Designing a minibinder for carnitine operon protein CaiE

The target is carnitine operon protein CaiE from Peptoniphilus ivorii.

Target sequence: MKQYSESITIKGDAKIDESAVLDEHVTIDATEGAVFIEGGAHIEKGTEILGAAGATTKIGAYAHIGEHARIRGSQIGAYATVKDEVMTGHEVYVGDYSIVEAKTVLNDTAKVPSRAVASGSPFSIVRGLTQEELDEADGRRC

Starting binder: SASFNEILKQKAKKLFTYVMSYLDEIKEEEEEEEEYEPTWEDIIKYVKSISKEELDKLVEAAENGDKEALKEFVKKIRDLVNQ

A model of the two together, with the target as the first chain:
Amino acid sequence: MKQYSESITIKGDAKIDESAVLDEHVTIDATEGAVFIEGGAHIEKGTEILGAAGATTKIGAYAHIGEHARIRGSQIGAYATVKDEVMTGHEVYVGDYSIVEAKTVLNDTAKVPSRAVASGSPFSIVRGLTQEELDEADGRRC
Amino acid sequence: SASFNEILKQKAKKLFTYVMSYLDEIKEEEEEEEEYEPTWEDIIKYVKSISKEELDKLVEAAENGDKEALKEFVKKIRDLVNQ
Repeated sequence: MKQYSESITIKGDAKIDESAVLDEHVTIDATEGAVFIEGGAHIEKGTEILGAAGATTKIGAYAHIGEHARIRGSQIGAYATVKDEVMTGHEVYVGDYSIVEAKTVLNDTAKVPSRAVASGSPFSIVRGLTQEELDEADGRRC
Repeated sequence: SASFNEILKQKAKKLFTYVMSYLDEIKEEEEEEEEYEPTWEDIIKYVKSISKEELDKLVEAAENGDKEALKEFVKKIRDLVNQ
């Protein structure tokens, strides 16, 4: 049985791997839909991971979610990086290893392919990851 | 000049997006992941290795959803990188 900081709010039957790291003031709310947070994931301060009816919210293994983000009804791939203040609509998919730059807005049904860098509001794919960035992400499992 | 390099970069971004979206799609439909996955550096190398006319045809085919053209792109990039 893992205990979290008093500033962390967990509602509903969220499935959170014990190796996931939740920082202060994080909210995990599975009352409206399923929420899964896989091993090695790191959720930074003030971020909200919210379930939605008819969808699965999933944070993939070793994914890093920055501060004050809001992820609702959407799936983040393994080793992905979602930077500070990113907001998703519903049914968004971010591929494995991908980087979503700070303050990006991913509208409903947005898809960021694997190994891509997304930015902006409205978002666009601005490049692929470099080999150095891929290697850095892989280092998270060590 | 800078504007020409930027046009080349924009086309490389489009190709990368279409190629990776295609590869993600076939990965979902298959149990086994044996296909070469181009890196950003691979796409840039390939784009620089072909003529403007070839690049324009490639981008147009990808924009039109031509999956056979995308399959051939991945194969050609792999061949170039493995030289």

Every structure and outcome here is a computational prediction, not an experimental measurement.

Step 1. For this binder, F16D with S21T is predicted to hinder binding. The comparison is always with the template, the best design so far, which for now is the starting binder. There, Phe16 in the binder's first helix lies against the target's Arg115, Ala116, Arg127 and Gly128, while Ser21 only grazes Pro113. The variant cannot be placed reliably on the target. Aspartate might seem a good partner for arginines, but it probably cannot replace a ring's broad, nonpolar cover.

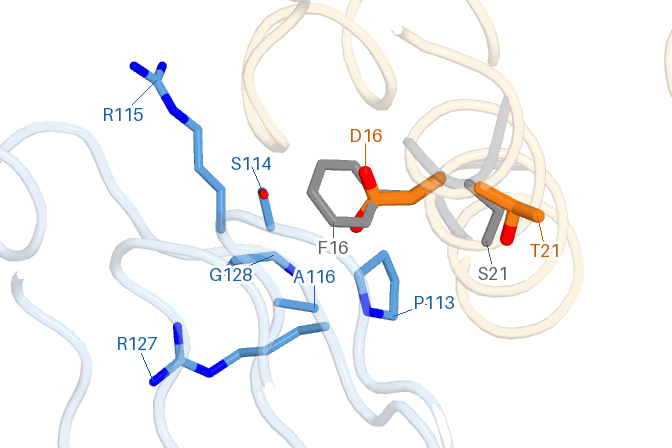
F16D and S21T, overlaid on the template's pose near target Pro113, Arg115 and Arg127, with old side chains gray, new ones orange and target residues blue. Dashes in these pictures mark polar contacts in a single prediction; the discussion ignores those that don't recur across predictions.

Step 2. Set against the template, S21M with W40Q gives worse predicted binding. Trp40, in the binder's second helix, rests on the target's Arg127 and Gly128, and after these swaps no dependable pose emerges. Glycine has no side chain, so it leaves backbone exposed for a flat ring to lie on. Glutamine would cover that surface poorly, although Met21 may share the blame.

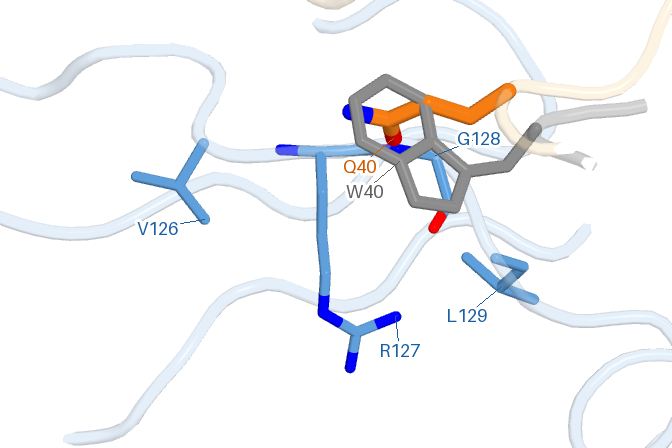
W40Q, overlaid on the template's pose beside target Arg127 and Gly128.

Step 3. Judged against the template, F16Y with M20N weakens predicted binding. Met20 sits one helical turn from Phe16 and nestles against the target's Pro113, Ser114 and Arg115. Asparagine is shorter and polar, while tyrosine adds a hydroxyl that needs room and a hydrogen-bond partner. Either could disturb this patch, and the variant's placement is too uncertain to tell which does.

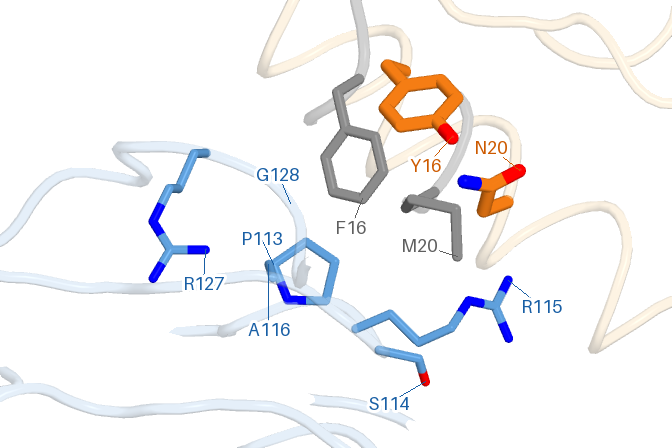
F16Y and M20N near target Pro113, Arg115, Ala116 and Gly128.

Step 4. The swaps F16W and T17V are expected to hinder binding. The binder's Thr17 only brushes the target's Pro113 and Ile125, and valine is about the same size. Tryptophan is considerably bulkier than Phe16 and may not fit over Ala116 and Gly128. With no trustworthy pose for the variant, crowding remains a guess.

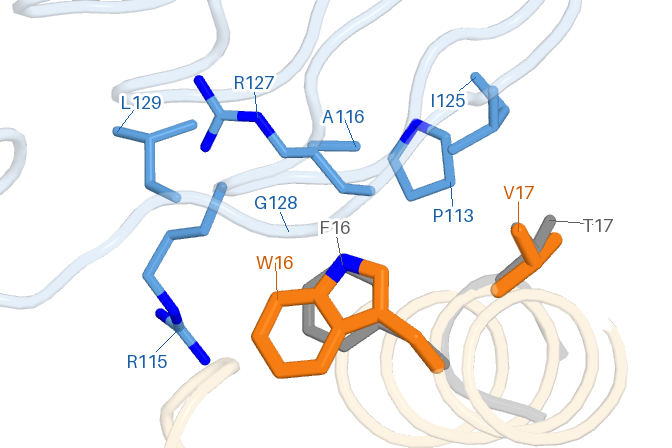
F16W and T17V near target Pro113, Ala116, Ile125 and Gly128.

Step 5. With K13M and M20L, the prediction comes out worse than for the template. The first swap removes the charge from Lys13, a first-helix residue that leans on the target's Val126. The second keeps position 20 hydrophobic, but branched leucine may follow the target's loop around Ser114 less well than flexible methionine. Although both look mild, the binder no longer finds a definite position.

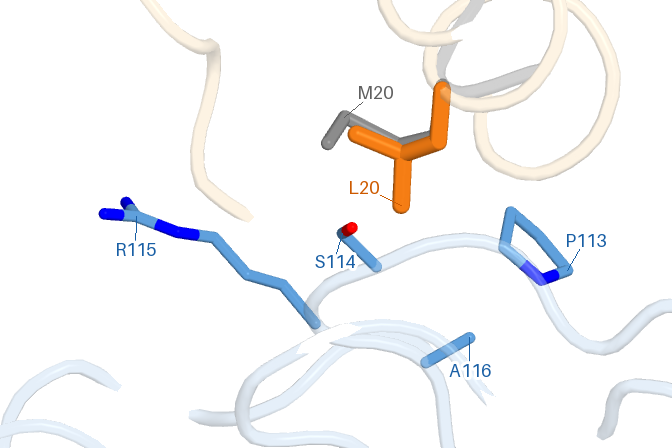
M20L, overlaid on the template's pose beside target Pro113, Ser114 and Arg115.

Step 6. Relative to the template, F16L with M20F lowers predicted binding. In effect, the aromatic ring moves one turn along the helix, away from the target's Ala116 and Gly128 and toward Pro113 and Ser114. Both positions stay nonpolar, yet the modelled complex becomes unreliable. This suggests that the patch cares about shape as well as hydrophobicity.

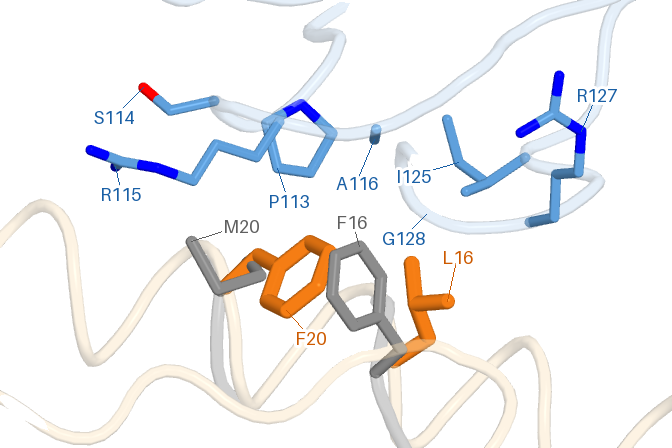
F16L and M20F near target Pro113, Ser114, Arg115 and Gly128.

Step 7. For this binder, M20Q with W40L is predicted to impair binding. Glutamine has nearly methionine's reach but would bring a polar amide to the target's Pro113. Leucine is nonpolar but lacks the wide face that Trp40 presents to Arg127 and Gly128. Either loss could explain why no convincing pose appears. The starting binder remains the template.

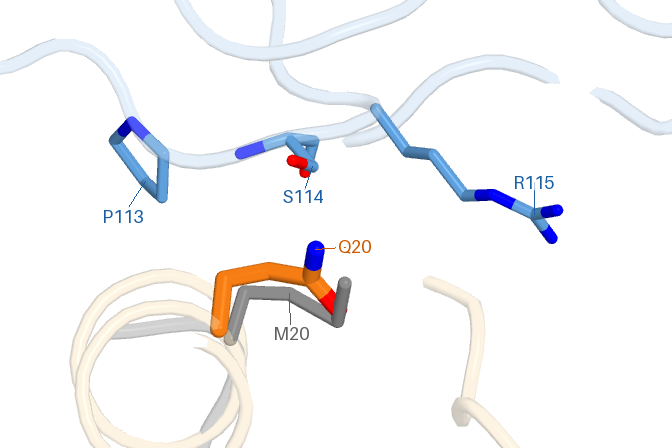
M20Q, overlaid on the template's pose beside target Pro113, Ser114 and Arg115.

Step 8. Set against the template, K13R with S21F gives better predicted binding. Arg13 keeps lysine's contact with the target's Val126 and, in this model, adds a hydrogen bond to its backbone, a job well suited to arginine's long, donor-rich side chain. Where Ser21 hardly reached Pro113, Phe21 spreads across Lys111, Val112 and Pro113. Aromatic rings stack well on proline, so this plausibly extends the nonpolar patch. The gain comes even though the binder's Glu41 loses its contacts with the target's Thr130 and Gln131. Neither swap can be credited alone, and both enter the template.

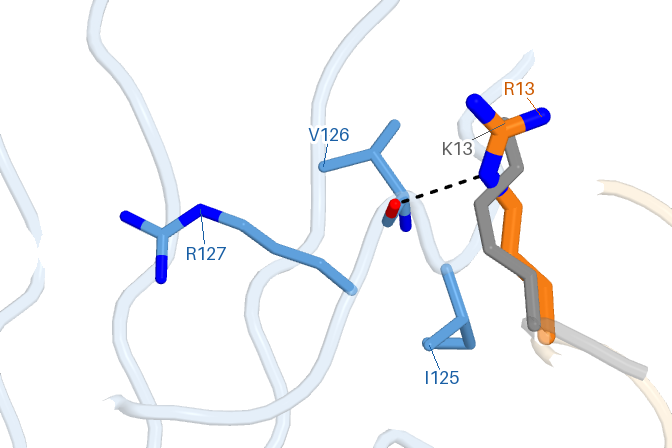
K13R beside target Ile125, Val126 and Arg127.

Step 9. Judged against this new template, E37K with Y46F confers greatly improved predicted binding. Glu37, in the loop before the binder's second helix, forms a salt bridge with the target's Arg115. Lys37 gives that up and simply lies against the arginine, presumably through its hydrocarbon stem. Position 46, in the second helix, has no lasting target contact as either tyrosine or phenylalanine.

Elsewhere, the binder's Trp40 gains a backbone-to-backbone hydrogen bond with the target's Leu129, Glu41 returns to Thr130, and Asp24 settles against Ser114, while Thr17 slips off Ile125. The binder may be seating itself better, but the contacts do not show which swap is responsible. Evidently a design can lose a salt bridge and still improve. Both swaps are carried forward.

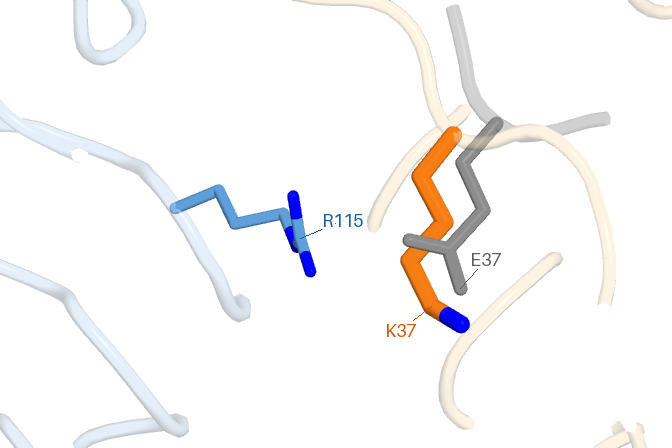
E37K beside target Arg115.

Step 10. The swaps D42E and I77V are predicted to hinder binding severely. These positions, in the binder's second and fourth helices, make no consistent target contact before or after. Even so, Met20 loses touch with the target's Ser114, and Trp40 loses its backbone hydrogen bond to Leu129. A small shift in the binder's fold could be responsible, but the contacts do not reveal the cause.

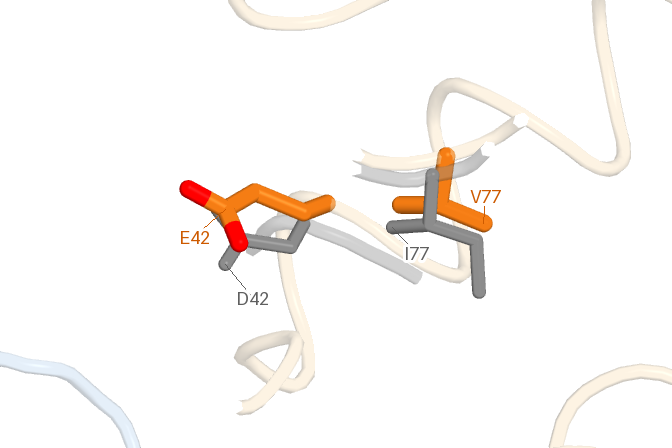
D42E and I77V, with no target residue near enough to be drawn.

Step 11. With L8V and V47A, the prediction comes out far worse than for the template. Neither position, in the first and second helices respectively, engages the target steadily. The binder's Met20 again leaves Ser114, and Glu41 lacks a hydrogen bond that it makes in the template to the backbone of Gln131. Both swaps shrink hydrophobic side chains, which may loosen the packing that holds the binding helices in place.

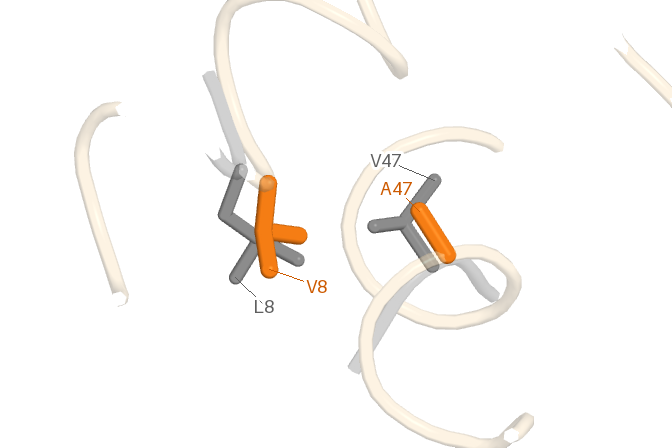
L8V and V47A, with no target residue near enough to be drawn.

Step 12. Relative to the template, F16M with F21R sharply diminishes predicted binding. Phe16 in this template covers the target's Arg115, Ala116 and Gly128, and Phe21 covers Lys111 through Pro113. Both rings give way to flexible chains, and Arg21 would also put a positive charge near Lys111. The pose becomes uncertain, consistent with a need for flat, nonpolar surfaces here.

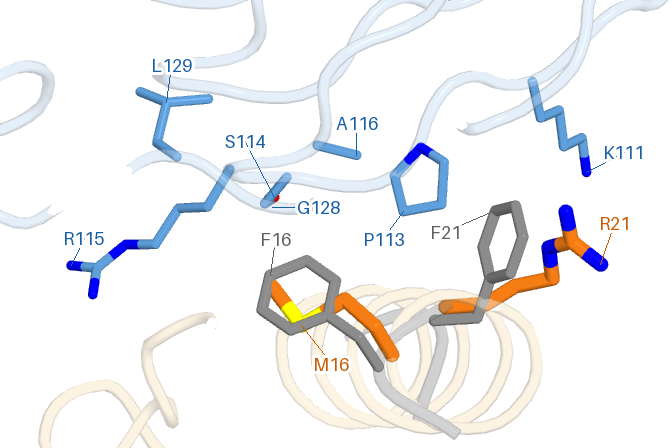
F16M and F21R near target Lys111, Pro113, Arg115 and Gly128.

Step 13. For this binder, F16E with M20F is expected to hinder binding greatly, and no credible pose is found. Glutamate reaches farther than the aspartate of step 1, but would still push a charge toward the target's Ala116 and Gly128. Phenylalanine, as in step 6, may be too rigid for Met20's place against Pro113, Ser114 and Arg115.

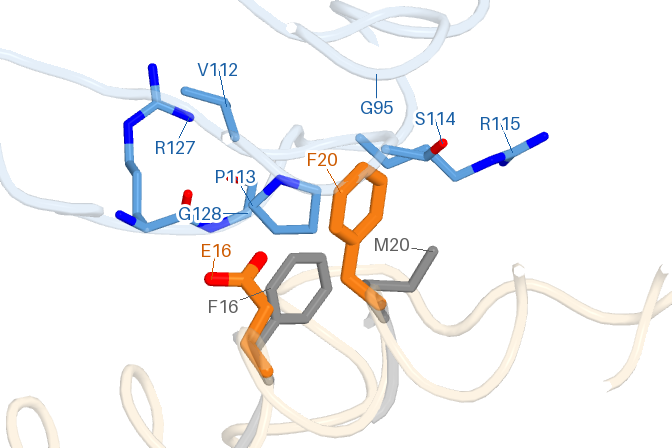
F16E and M20F, overlaid on the template's pose near target Pro113, Ser114, Arg115 and Gly128.

Step 14. Set against the template, F21W with T39W gives much worse predicted binding. Trp21 keeps the target's Lys111 and Pro113 and adds a hydrogen bond to the Lys111 backbone, but loses Val112. In the binder's loop, Thr39 touches Gln131, whereas Trp39 reaches Thr130 as well. Meanwhile, Glu41 loses both Thr130 and Gln131, and Asp24 no longer presses against Ser114. The larger rings seem to win their new contacts at their neighbours' expense.

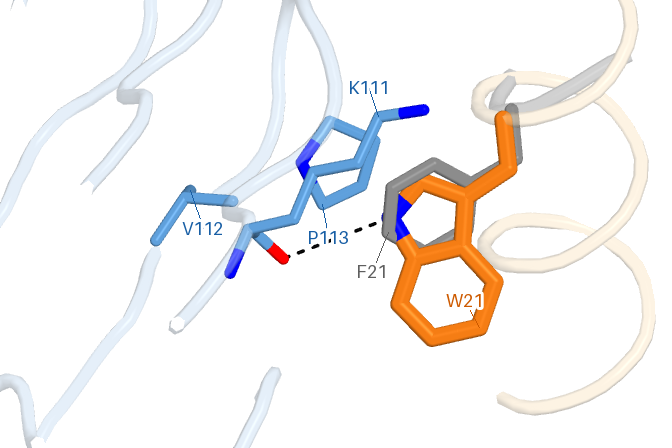
F21W beside target Lys111, Val112 and Pro113.

Step 15. Judged against the template, D24F with E28R strongly reduces predicted binding. Asp24, in the binder's first helix, hydrogen-bonds to both the backbone and the side chain of the target's Ser114, which phenylalanine's ring cannot do. Glu28, a turn farther on, has no regular target partner. The lost hydrogen bonds are the likelier reason that the variant has no settled pose, though the charge reversal may contribute.

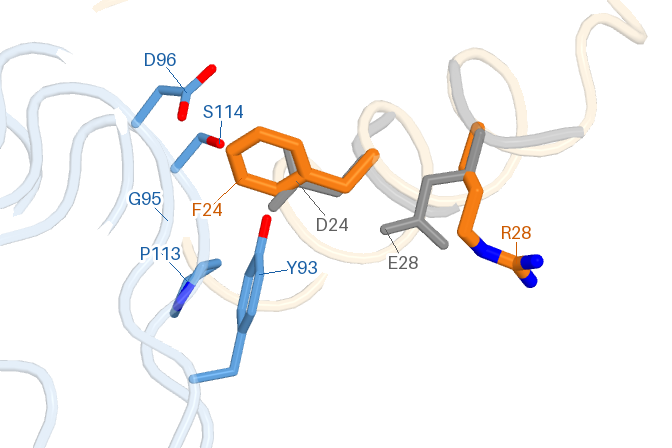
D24F and E28R, overlaid on the template's pose near target Asp96, Pro113 and Ser114.

Step 16. The swaps T17M and T39H are predicted to hinder binding markedly. Both replace a compact threonine with something larger, one at the fringe of the target's Pro113 and Ile125 and the other against Gln131. The resulting placement is unreliable. As with Trp39, added bulk may be the trouble, but neither position is tested alone.

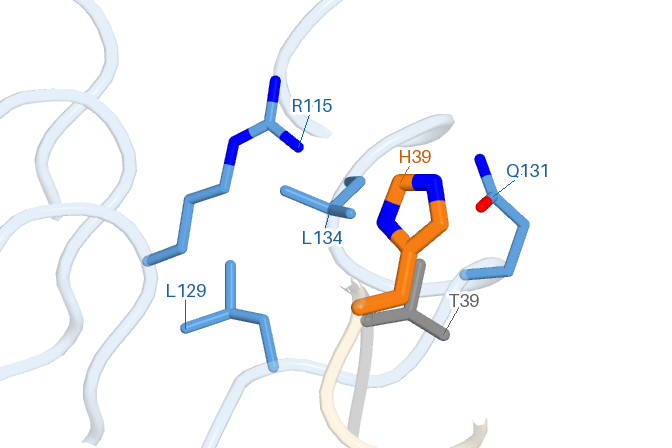
T39H near target Arg115, Leu129, Gln131 and Leu134.

The best design overall is the template from step 9, carrying K13R, S21F, E37K and Y46F. It has a confidently modelled interface and is predicted to bind far better than the starting binder.

Final binder: SASFNEILKQKARKLFTYVMFYLDEIKEEEEEEEEYKPTWEDIIKFVKSISKEELDKLVEAAENGDKEALKEFVKKIRDLVNQ

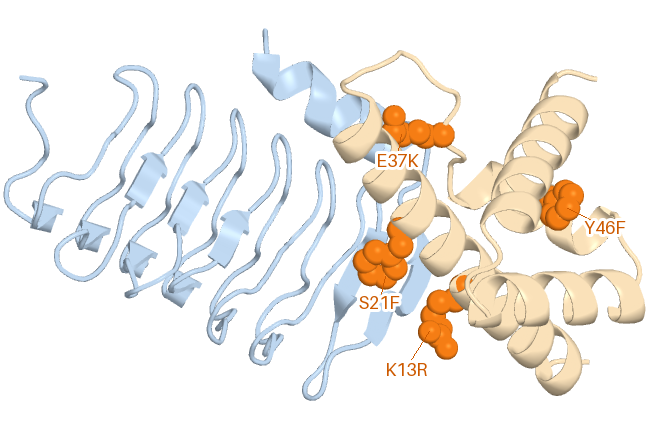
The whole final complex, with the target pale blue, the binder pale orange and side chains that differ from the start shown as orange spheres.

What does this target want from a binder? Because every step pairs two swaps, preferences at single positions are inferences. Along the binder's first helix, the predictions favor a nonpolar strip: Phe16 over the target's Arg115, Ala116 and Gly128, flexible Met20 against Pro113 through Arg115, and Phe21 across Lys111 through Pro113. Polar residues flank it. Asp24 supplies hydrogen-bond acceptors for Ser114, and Lys27 forms a salt bridge with Asp96. Arg13 lies along Ile125 and Val126, although its hydrogen bond from step 8 is not a steady feature of the final model.

In the loop and second helix, the predictions favor a broad ring, Trp40, on the target's Arg127 and Gly128, with its backbone bonded to Leu129. Glu41 rests on Thr130 and bonds to the backbone of Gln131, which compact Thr39 also touches. Lys37 beside Arg115, accompanied by Phe46, is preferred to the original glutamate and tyrosine.

The predictions argue against replacing Phe16, Met20, Asp24 or Trp40, and against enlarging positions 17 and 39 or going beyond phenylalanine's bulk at 21. They also favor leaving Leu8, Asp42, Val47 and Ile77 alone, since even conservative swaps away from the interface come with large losses in predicted binding.